# Minibinder design against FMN-dependent NADH-azoreductase

The target is FMN-dependent NADH-azoreductase from Amycolatopsis sp., possibly a single domain of it.

Target sequence: MMHLLHIDSSIQGNRSVTRKLTARAADVWRTAHPRGTFTYRDLGTNPVPHLDAITGPARLLPAEQHDSAQAASWALSEELVNEIKAADTVLLGLPLYNFGPPSSVKAWVDHLIASGLSV

Starting binder sequence: MFKEVLKEIVEEDGKKIEIRVSVADIKLKGKKLRIIVIFVGEKGEDPTVDVVMDGNNLVIKFSSKNKTVEVSIPAEIMSN

The predicted pose of the binder on its target:
């Protein structure tokens, strides 16, 4: 069974060219995979919290040593990794106006890196 | 590695918008994963992407007019 992870990152909401293009690409994917499933994550409207001095080091500790903030941050990292593991295709929209990739994309990547170090 | 498969310039609301699509196939936890990235910027931003392996990380370097940003995707969590 094919699974699409569809990720938007624009802060511009419904007027975003990037969102329109990823939506059209997702429609093409769904037409090609009519029995496929999909997950949608919008980093622009629901950004992933950045790792900080408390949550960043959690990757270096066993889970039983996490405080509540570290445990919540680690659970989010696991959720994000599981979304990728379930996918056969990841579709990522990157608006690059004036500043390069949005900071929310960097936060998302940092959580994936944190999980990778625990493996 | 990412390979650019599309580069187009379209006009919207009097602005020239550059669309680039790049695709990478990587191995994730014993299965293949395809990553499709759609870059959208104004004409003249001239975004570039450079992809390298740095140890166990797939490093994607994004550049535009005034700024370079690195995004690292850890290949090791993908290859388990």
């Amino acid at each position: 069974m094919m699974h699409l992870l569809h990720i938007d990152s624009s802060i511009q909401g419904n007027r975003s060219v990037t969102r329109k293009l990823t939506a059209r690409a997702a429609d093409v994917w769904r037409t090609a995979h009519p029995r496929g499933t999909f997950t949608y994550r919008d980093l622009g409207t629901n950004p992933v919290p950045h790792l900080d001095a408390i949550t960043g080091p959690a990757r270096l500790l066993p889970a039983e040593q996490h405080d509540s903030a570290q445990a919540a941050s680690w659970a989010l990292s696991e959720e994000l990794v599981n979304e990728i593991k379930a996918a056969d295709t990841v579709l990522l929209g990157l608006p690059l106006y004036n500043f390069g990739p949005p900071s929310s994309v960097k936060a998302w990547v940092d959580h994936l890196i944190a999980s990778g170090l625990s493996v | 590695m990412f390979k650019e498969v599309l580069k187009e310039i379209v006009e919207e609301d009097g602005k020239k918008i550059e669309i680039r699509v790049s695709v990478a196939d990587i191995k994730l936890k014993g299965k293949k994963l395809r990553i499709i990235v759609i870059f959208v910027g104004e004409k003249g931003e001239d975004p570039t992407v450079d992809v390298v392996m740095d140890g166990n990380n797939l490093v994607i370097k994004f550049s535009s007019k005034n700024k370079t940003v690195e995004v690292s995707i850890p290949a090791e969590i993908m290859s388990n």

All structures here are computed models, and the binding outcomes drawn from them are predictions, not measurements.

Round 1. L33F+V40F changes both ends of the binder's third strand, which pairs with a target strand. L33 rests against target A87 and D88, while V40 contacts target V17, T18 and Y97 and makes backbone hydrogen bonds to L94 and L96. The pair is predicted to destabilize the complex severely, leaving no reliable binding mode. The rings may be too bulky, but their effects cannot be separated.

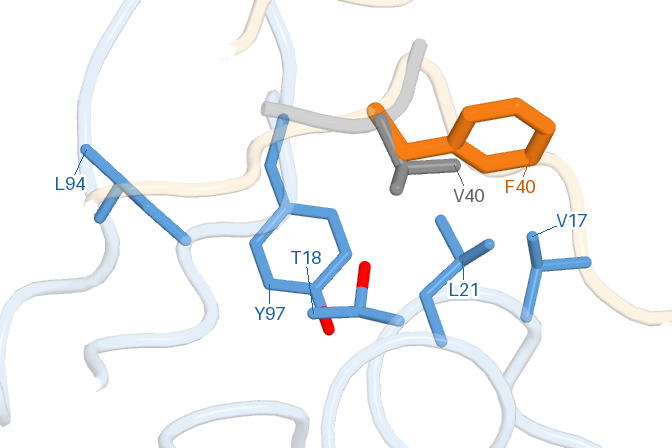
V40F beside target V17, T18, L21, L94 and Y97, with the old side chain in gray, the new one in orange and target residues in blue. Here and below, any dashes link polar atoms that lie close in one sampled model; the discussion ignores those that don't recur across predictions.

Round 2. In E42L+S64Y, third-strand E42 lies against target Y97, and fifth-strand S64 has no lasting target contact. The result is computed to be highly unfavorable. The model cannot place the binder with confidence, so it is unclear whether losing the charge or adding the ring matters more.

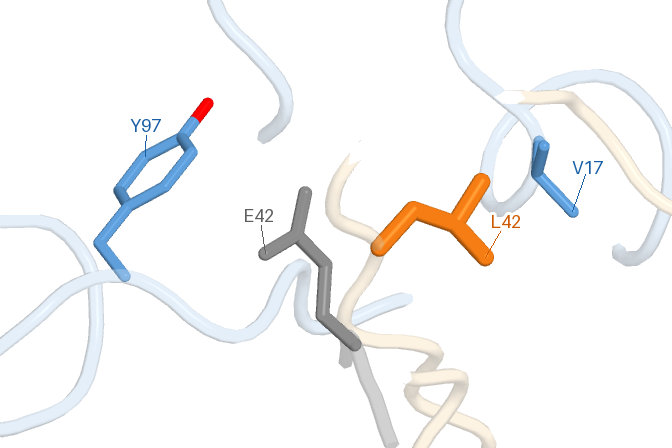
E42L with target V17 and Y97.

Round 3. I36F+V40I alters two residues that hydrogen-bond to the target through their backbones. The I36 side chain touches target T89 and L91, and V40 touches V17, T18 and Y97. The prediction is strong destabilization, with no dependable docked structure. Both replacements add volume, which could keep the paired strands apart.

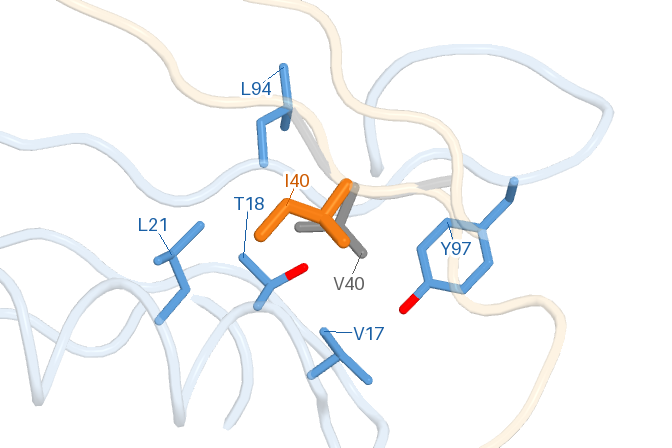
V40I among target V17, T18, L21, L94 and Y97.

Round 4. L33Q puts a polar amide in place of the leucine next to target A87 and D88. Predicted stability is essentially unchanged, and the starting design remains the current lead. Q33 hydrogen-bonds to the backbone of target I84 and A87, while binder P47 loses target L96. The new polar bonds may roughly compensate for the lost packing.

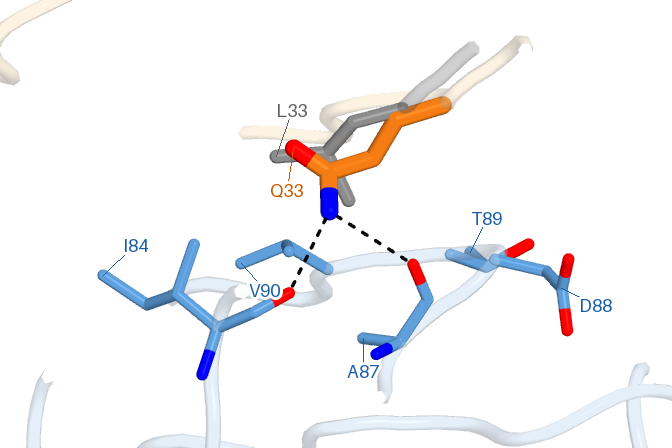
L33Q near target I84, A87, D88, T89 and V90.

Round 5. K31E+I77F replaces a third-strand lysine that hydrogen-bonds to the backbone of target K85 and A87, along with a helix residue touching target V81. This is computed to be very unfavorable, and no trustworthy complex emerges. Glutamate cannot donate hydrogen bonds to backbone carbonyls and may be repelled by target D88, though F77 could also contribute.

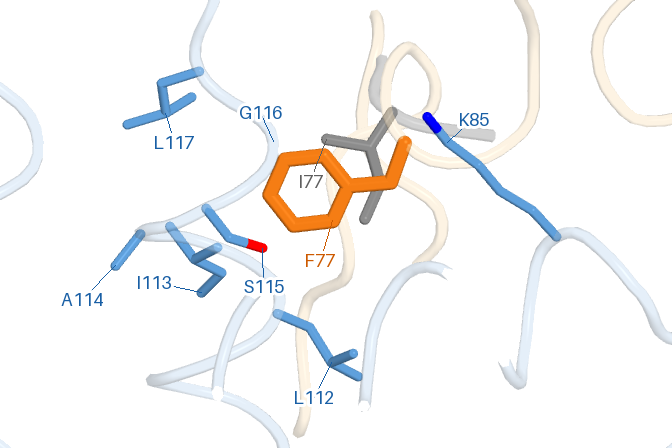
I77F with target K85 and the stretch from L112 to L117.

Round 6. I35E changes a third-strand residue that only grazes target V90. On its own, it is predicted to destabilize the complex greatly, and the binder's placement becomes uncertain. So faint a contact does not explain this. A charge here may be costly to bury or may disturb the binder's fold.

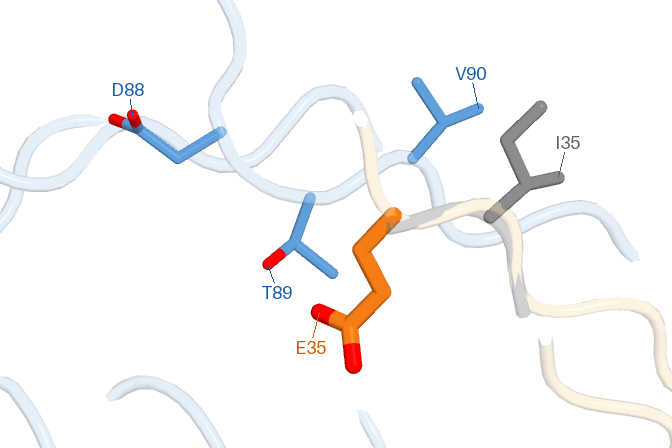
I35E, overlaid on the earlier design's pose, with target D88, T89 and V90.

Round 7. I17V shortens a second-strand residue in light contact with target V17 and Y97. The replacement is computed to be about neutral and is not kept. The valine still brushes target Y97, and binder V69 gains target K106. The deleted methyl group apparently contributes little in this pose.

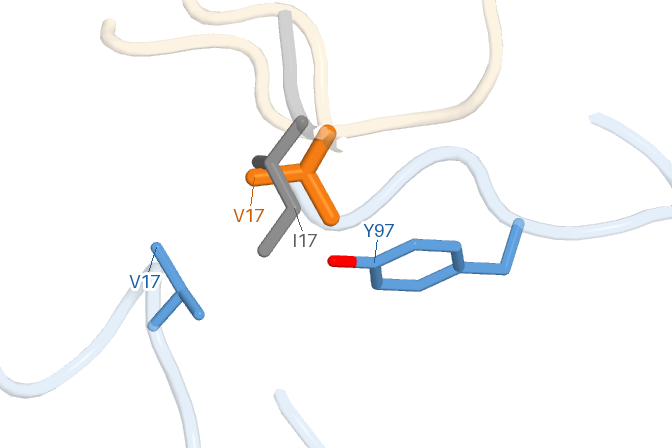
Binder I17V beside target V17 and Y97.

Round 8. L33F+F62Y changes the leucine by target A87 and D88 and a fifth-strand ring that sits on target L94. Together they are computed to be unfavorable. F33 retains only A87, and Y62 moves to L96. Binder I36 loses target T89, and V40 and E42 lose target Y97, suggesting a looser fit along the strand.

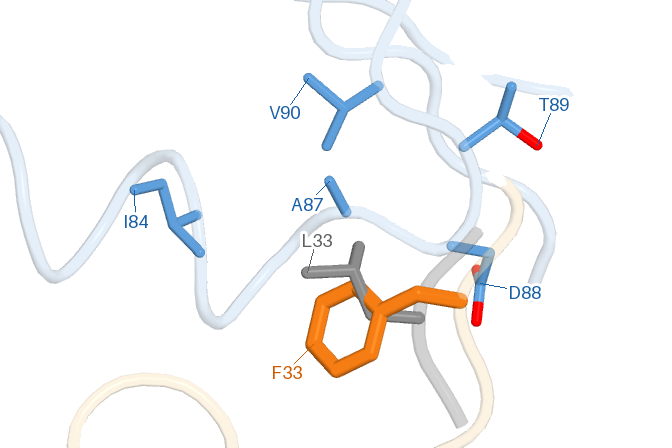
L33F near target I84, A87, D88, T89 and V90.

Round 9. E45A+S64T involves a loop glutamate that skims target L96 and a serine with no persistent target contact. The model predicts a large destabilization and settles on no convincing arrangement. These sparse contacts offer no explanation.

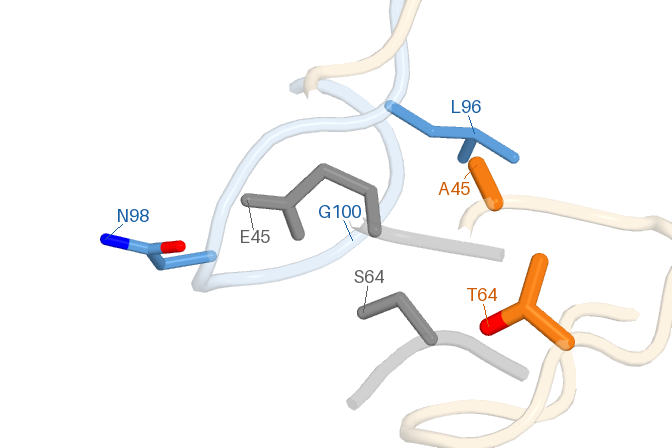
E45A+S64T with target L96, N98 and G100.

Round 10. G41P+E45V changes a glycine late in the third strand, just touching target Y97, and the loop glutamate near target L96. The combination is predicted to destabilize the complex. The binder shifts, P41 only brushes target V17 and L96, and V45 makes no steady contact. Binder V40, P47 and F62 lose target Y97, L96 and L94, respectively. Proline's rigid backbone may suit this strand poorly, but it is not tested alone.

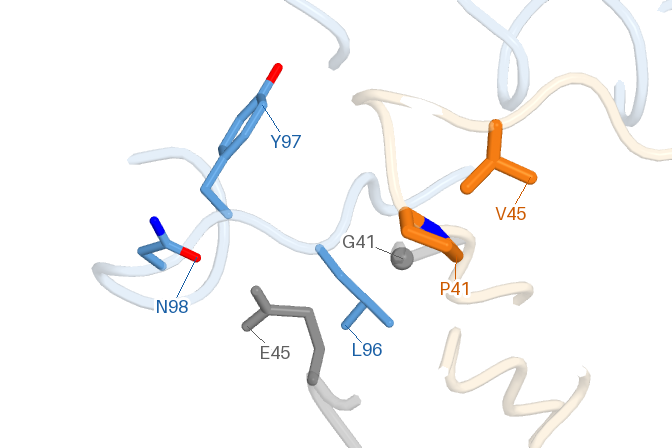
G41P+E45V with target L96, Y97 and N98.

Round 11. In I36R+S72T, I36 contacts target T89 and L91, and sixth-strand S72 contacts target I113. The computed effect is unfavorable. R36 keeps the backbone bonds to target V90 and L92 and the contact with L91, but loses T89. T72 still meets I113. A long, charged side chain plausibly fits this uncharged patch less well than isoleucine.

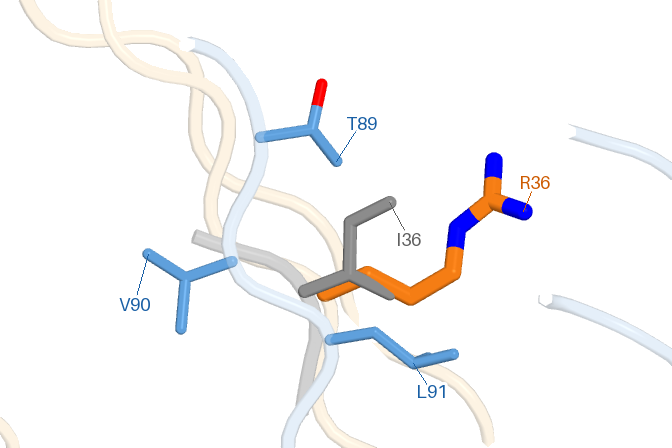
I36R against target T89, V90 and L91.

Round 12. L28F+V37Y introduces rings at second-strand L28, which has no regular target partner, and third-strand V37, which leans on target L94. A sharp loss of stability is predicted, with no well-defined binding mode. Crowding beside the paired strands is one possible cause.

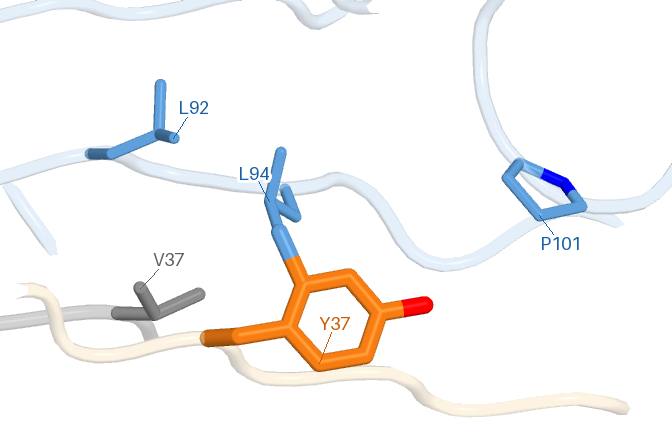
V37Y with target L92, L94 and P101.

Round 13. G41R adds a long, basic side chain where glycine makes only glancing contact with target Y97. It is predicted to stabilize the complex and becomes the current lead. R41 lies against target L96, and the binder repositions. Binder I17 now engages target V17, and K31 forms a salt bridge with target D88 while exchanging its backbone partner A87 for A86. V40 and E42 give up target Y97. Arginine's aliphatic stem probably covers leucine as glycine cannot, though the new pose may supply some of the gain.

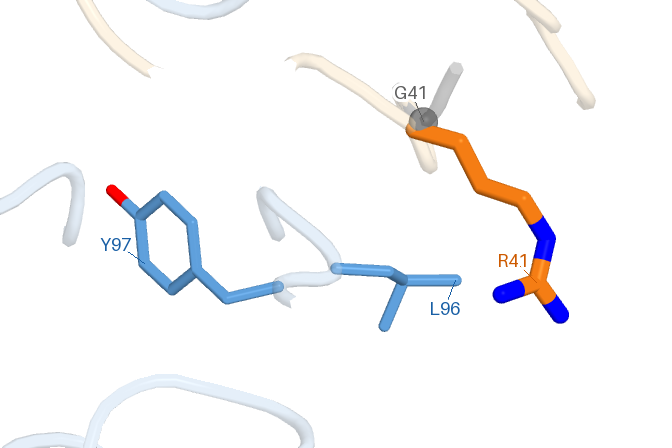
G41R beside target L96 and Y97.

Round 14. I35F+I36W enlarges neighboring residues, I35 on target V90 and I36 on target T89 and L91. Relative to the current lead, this is computed to be strongly unfavorable. F35 adds target L92, and W36 keeps its backbone bonds but loses T89. The pose moves, with binder K31, L33 and V37 losing target A86, T89 and L92, respectively. Gains elsewhere, including a salt bridge from binder E12 to target K20, apparently do not offset the disruption.

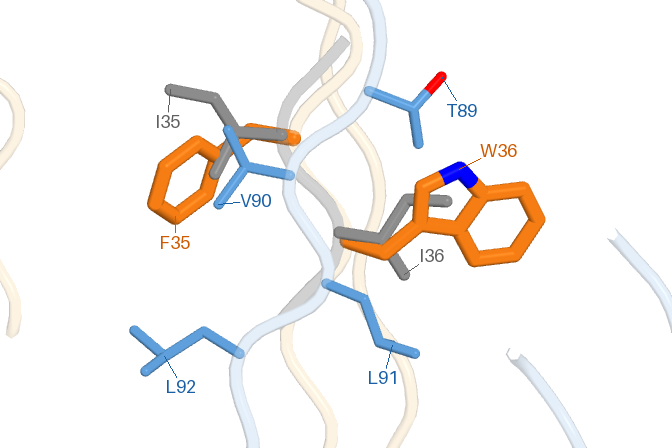
I35F+I36W with target T89, V90, L91 and L92.

Round 15. F39E+M78F replaces a third-strand ring on target L94 and L96 and a helix methionine that now contacts target A25, V28, W29 and L91. The pair is computed to be favorable, and both replacements are carried forward. E39 still touches L94 and L96, so that contact does not need a ring. F78 rests on A25 and V28, and binder A75 gains target V28. The binder's helix may sit better against the target's, although neither replacement can be credited alone.

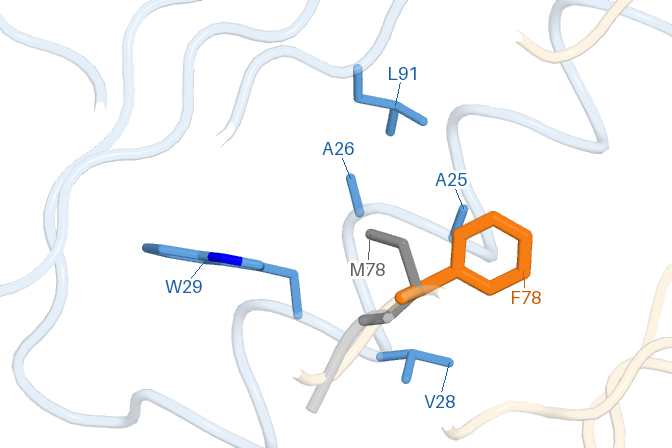
M78F among target A25, A26, V28, W29 and L91.

Round 16. I38V+P47Y trims a third-strand residue contacting target L21, T22 and L91, and changes a loop proline that no longer has a steady target contact. Stabilization is predicted, making this the current lead. V38 keeps L21, T22 and the backbone bonds to target L92 and L94, but loses L91. Y47 finds no lasting partner, and binder V51, L58 and I60 lose contacts with the target helix. The contacts do not explain the gain.

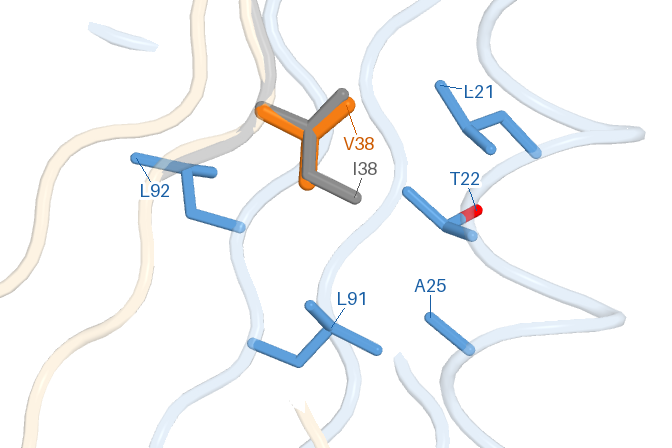
I38V with target L21, T22, A25, L91 and L92.

Round 17. K31R keeps the positive charge of a residue that hydrogen-bonds to the backbone of target K85 and A86 and forms a salt bridge with D88. This replacement is predicted to destabilize the complex substantially. R31 bonds instead to the backbone of target I84 and A87 and rests against K85, without the salt bridge. The site seems to depend on lysine's reach and compact tip as well as its charge.

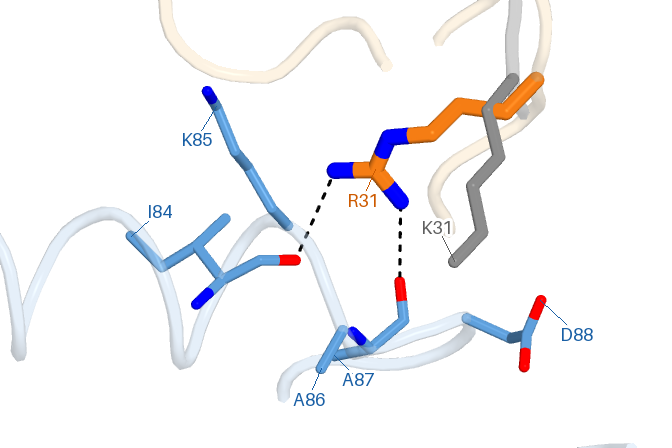
K31R beside target I84, K85, A86, A87 and D88.

Round 18. In L28K+F78W, binder L28 lightly touches target I84 and V119, while F78 sits against target A25, V28 and L91. The outcome is computed to be highly unfavorable. K28 contacts V119, and W78 keeps the same partners. Binder K31 loses its bond to target A86, and V49 and V51 lose target K20. The larger ring or the new charge may unsettle these other contacts.

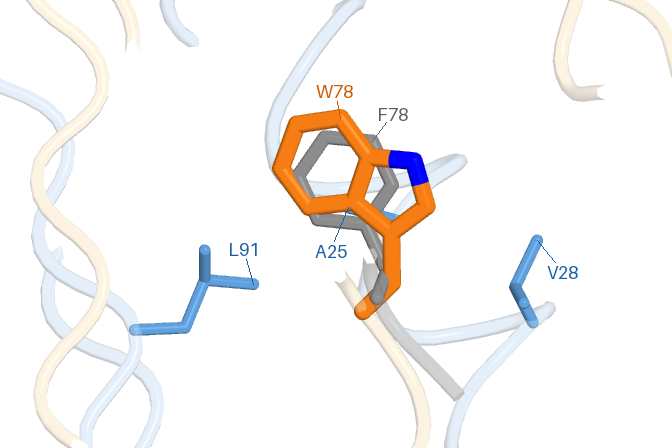
F78W against target A25, V28 and L91.

Round 19. I35V+V37F shrinks the residue on target V90 and enlarges the one on target L92 and L94. The pair is predicted to destabilize the complex. V35 keeps V90, but F37 loses L94, and target L21 trades binder I19 for I60. As with tyrosine in round 12, a ring at 37 may fit poorly, though neither is tested alone.

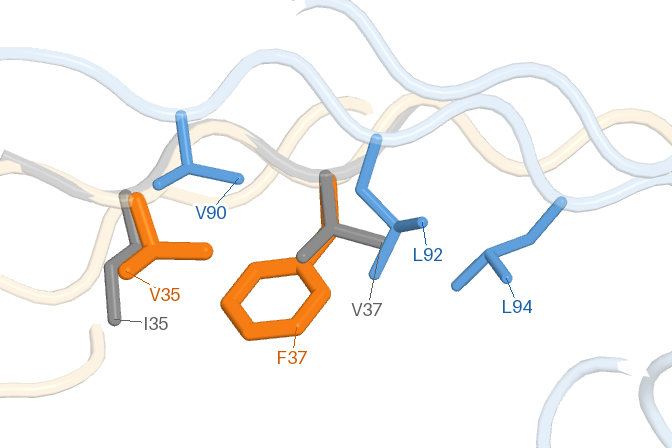
I35V+V37F with target V90, L92 and L94.

The best design is the lead from round 16, carrying I38V+F39E+G41R+P47Y+M78F. Its modeled interface is confident, and it is predicted to be far more favorable than the start.

Final binder sequence: MFKEVLKEIVEEDGKKIEIRVSVADIKLKGKKLRIIVVEVREKGEDYTVDVVMDGNNLVIKFSSKNKTVEVSIPAEIFSN

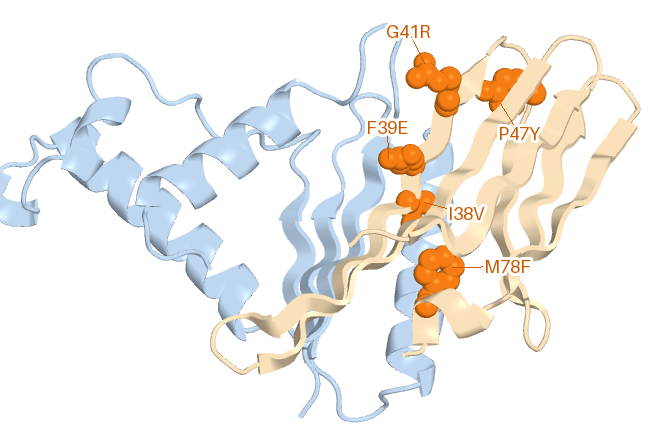
The whole final complex, with the target in pale blue, the binder in pale orange and the changed side chains as orange spheres.

The predictions favor a binder that extends the target's sheet, with positions 34, 36, 38 and 40 making backbone hydrogen bonds along target D88 to L96. Compact, branched hydrophobic side chains suit this strand: isoleucine at 35 and 36, and valine at 37, 38 and 40. At one end, the models favor lysine at 31 for target D88 and the neighboring backbone, with leucine or glutamine at 33. At the other, they favor arginine at 41 against target L96 and accept glutamate at 39. Binder positions 17, 19, 49, 51, 53, 58, 75 and 78 cover the target helix from V17 to V28 with nonpolar side chains, including phenylalanine at 78.

The clearest things to avoid are glutamate at 35 and arginine at 31, each computed to be very unfavorable on its own. Rings at 33, 35, 36, 37 or 40, arginine at 36, isoleucine at 40, glutamate at 31, proline at 41 and tryptophan at 78 also appear only in designs predicted to be less stable, but that evidence comes from paired replacements and is less certain.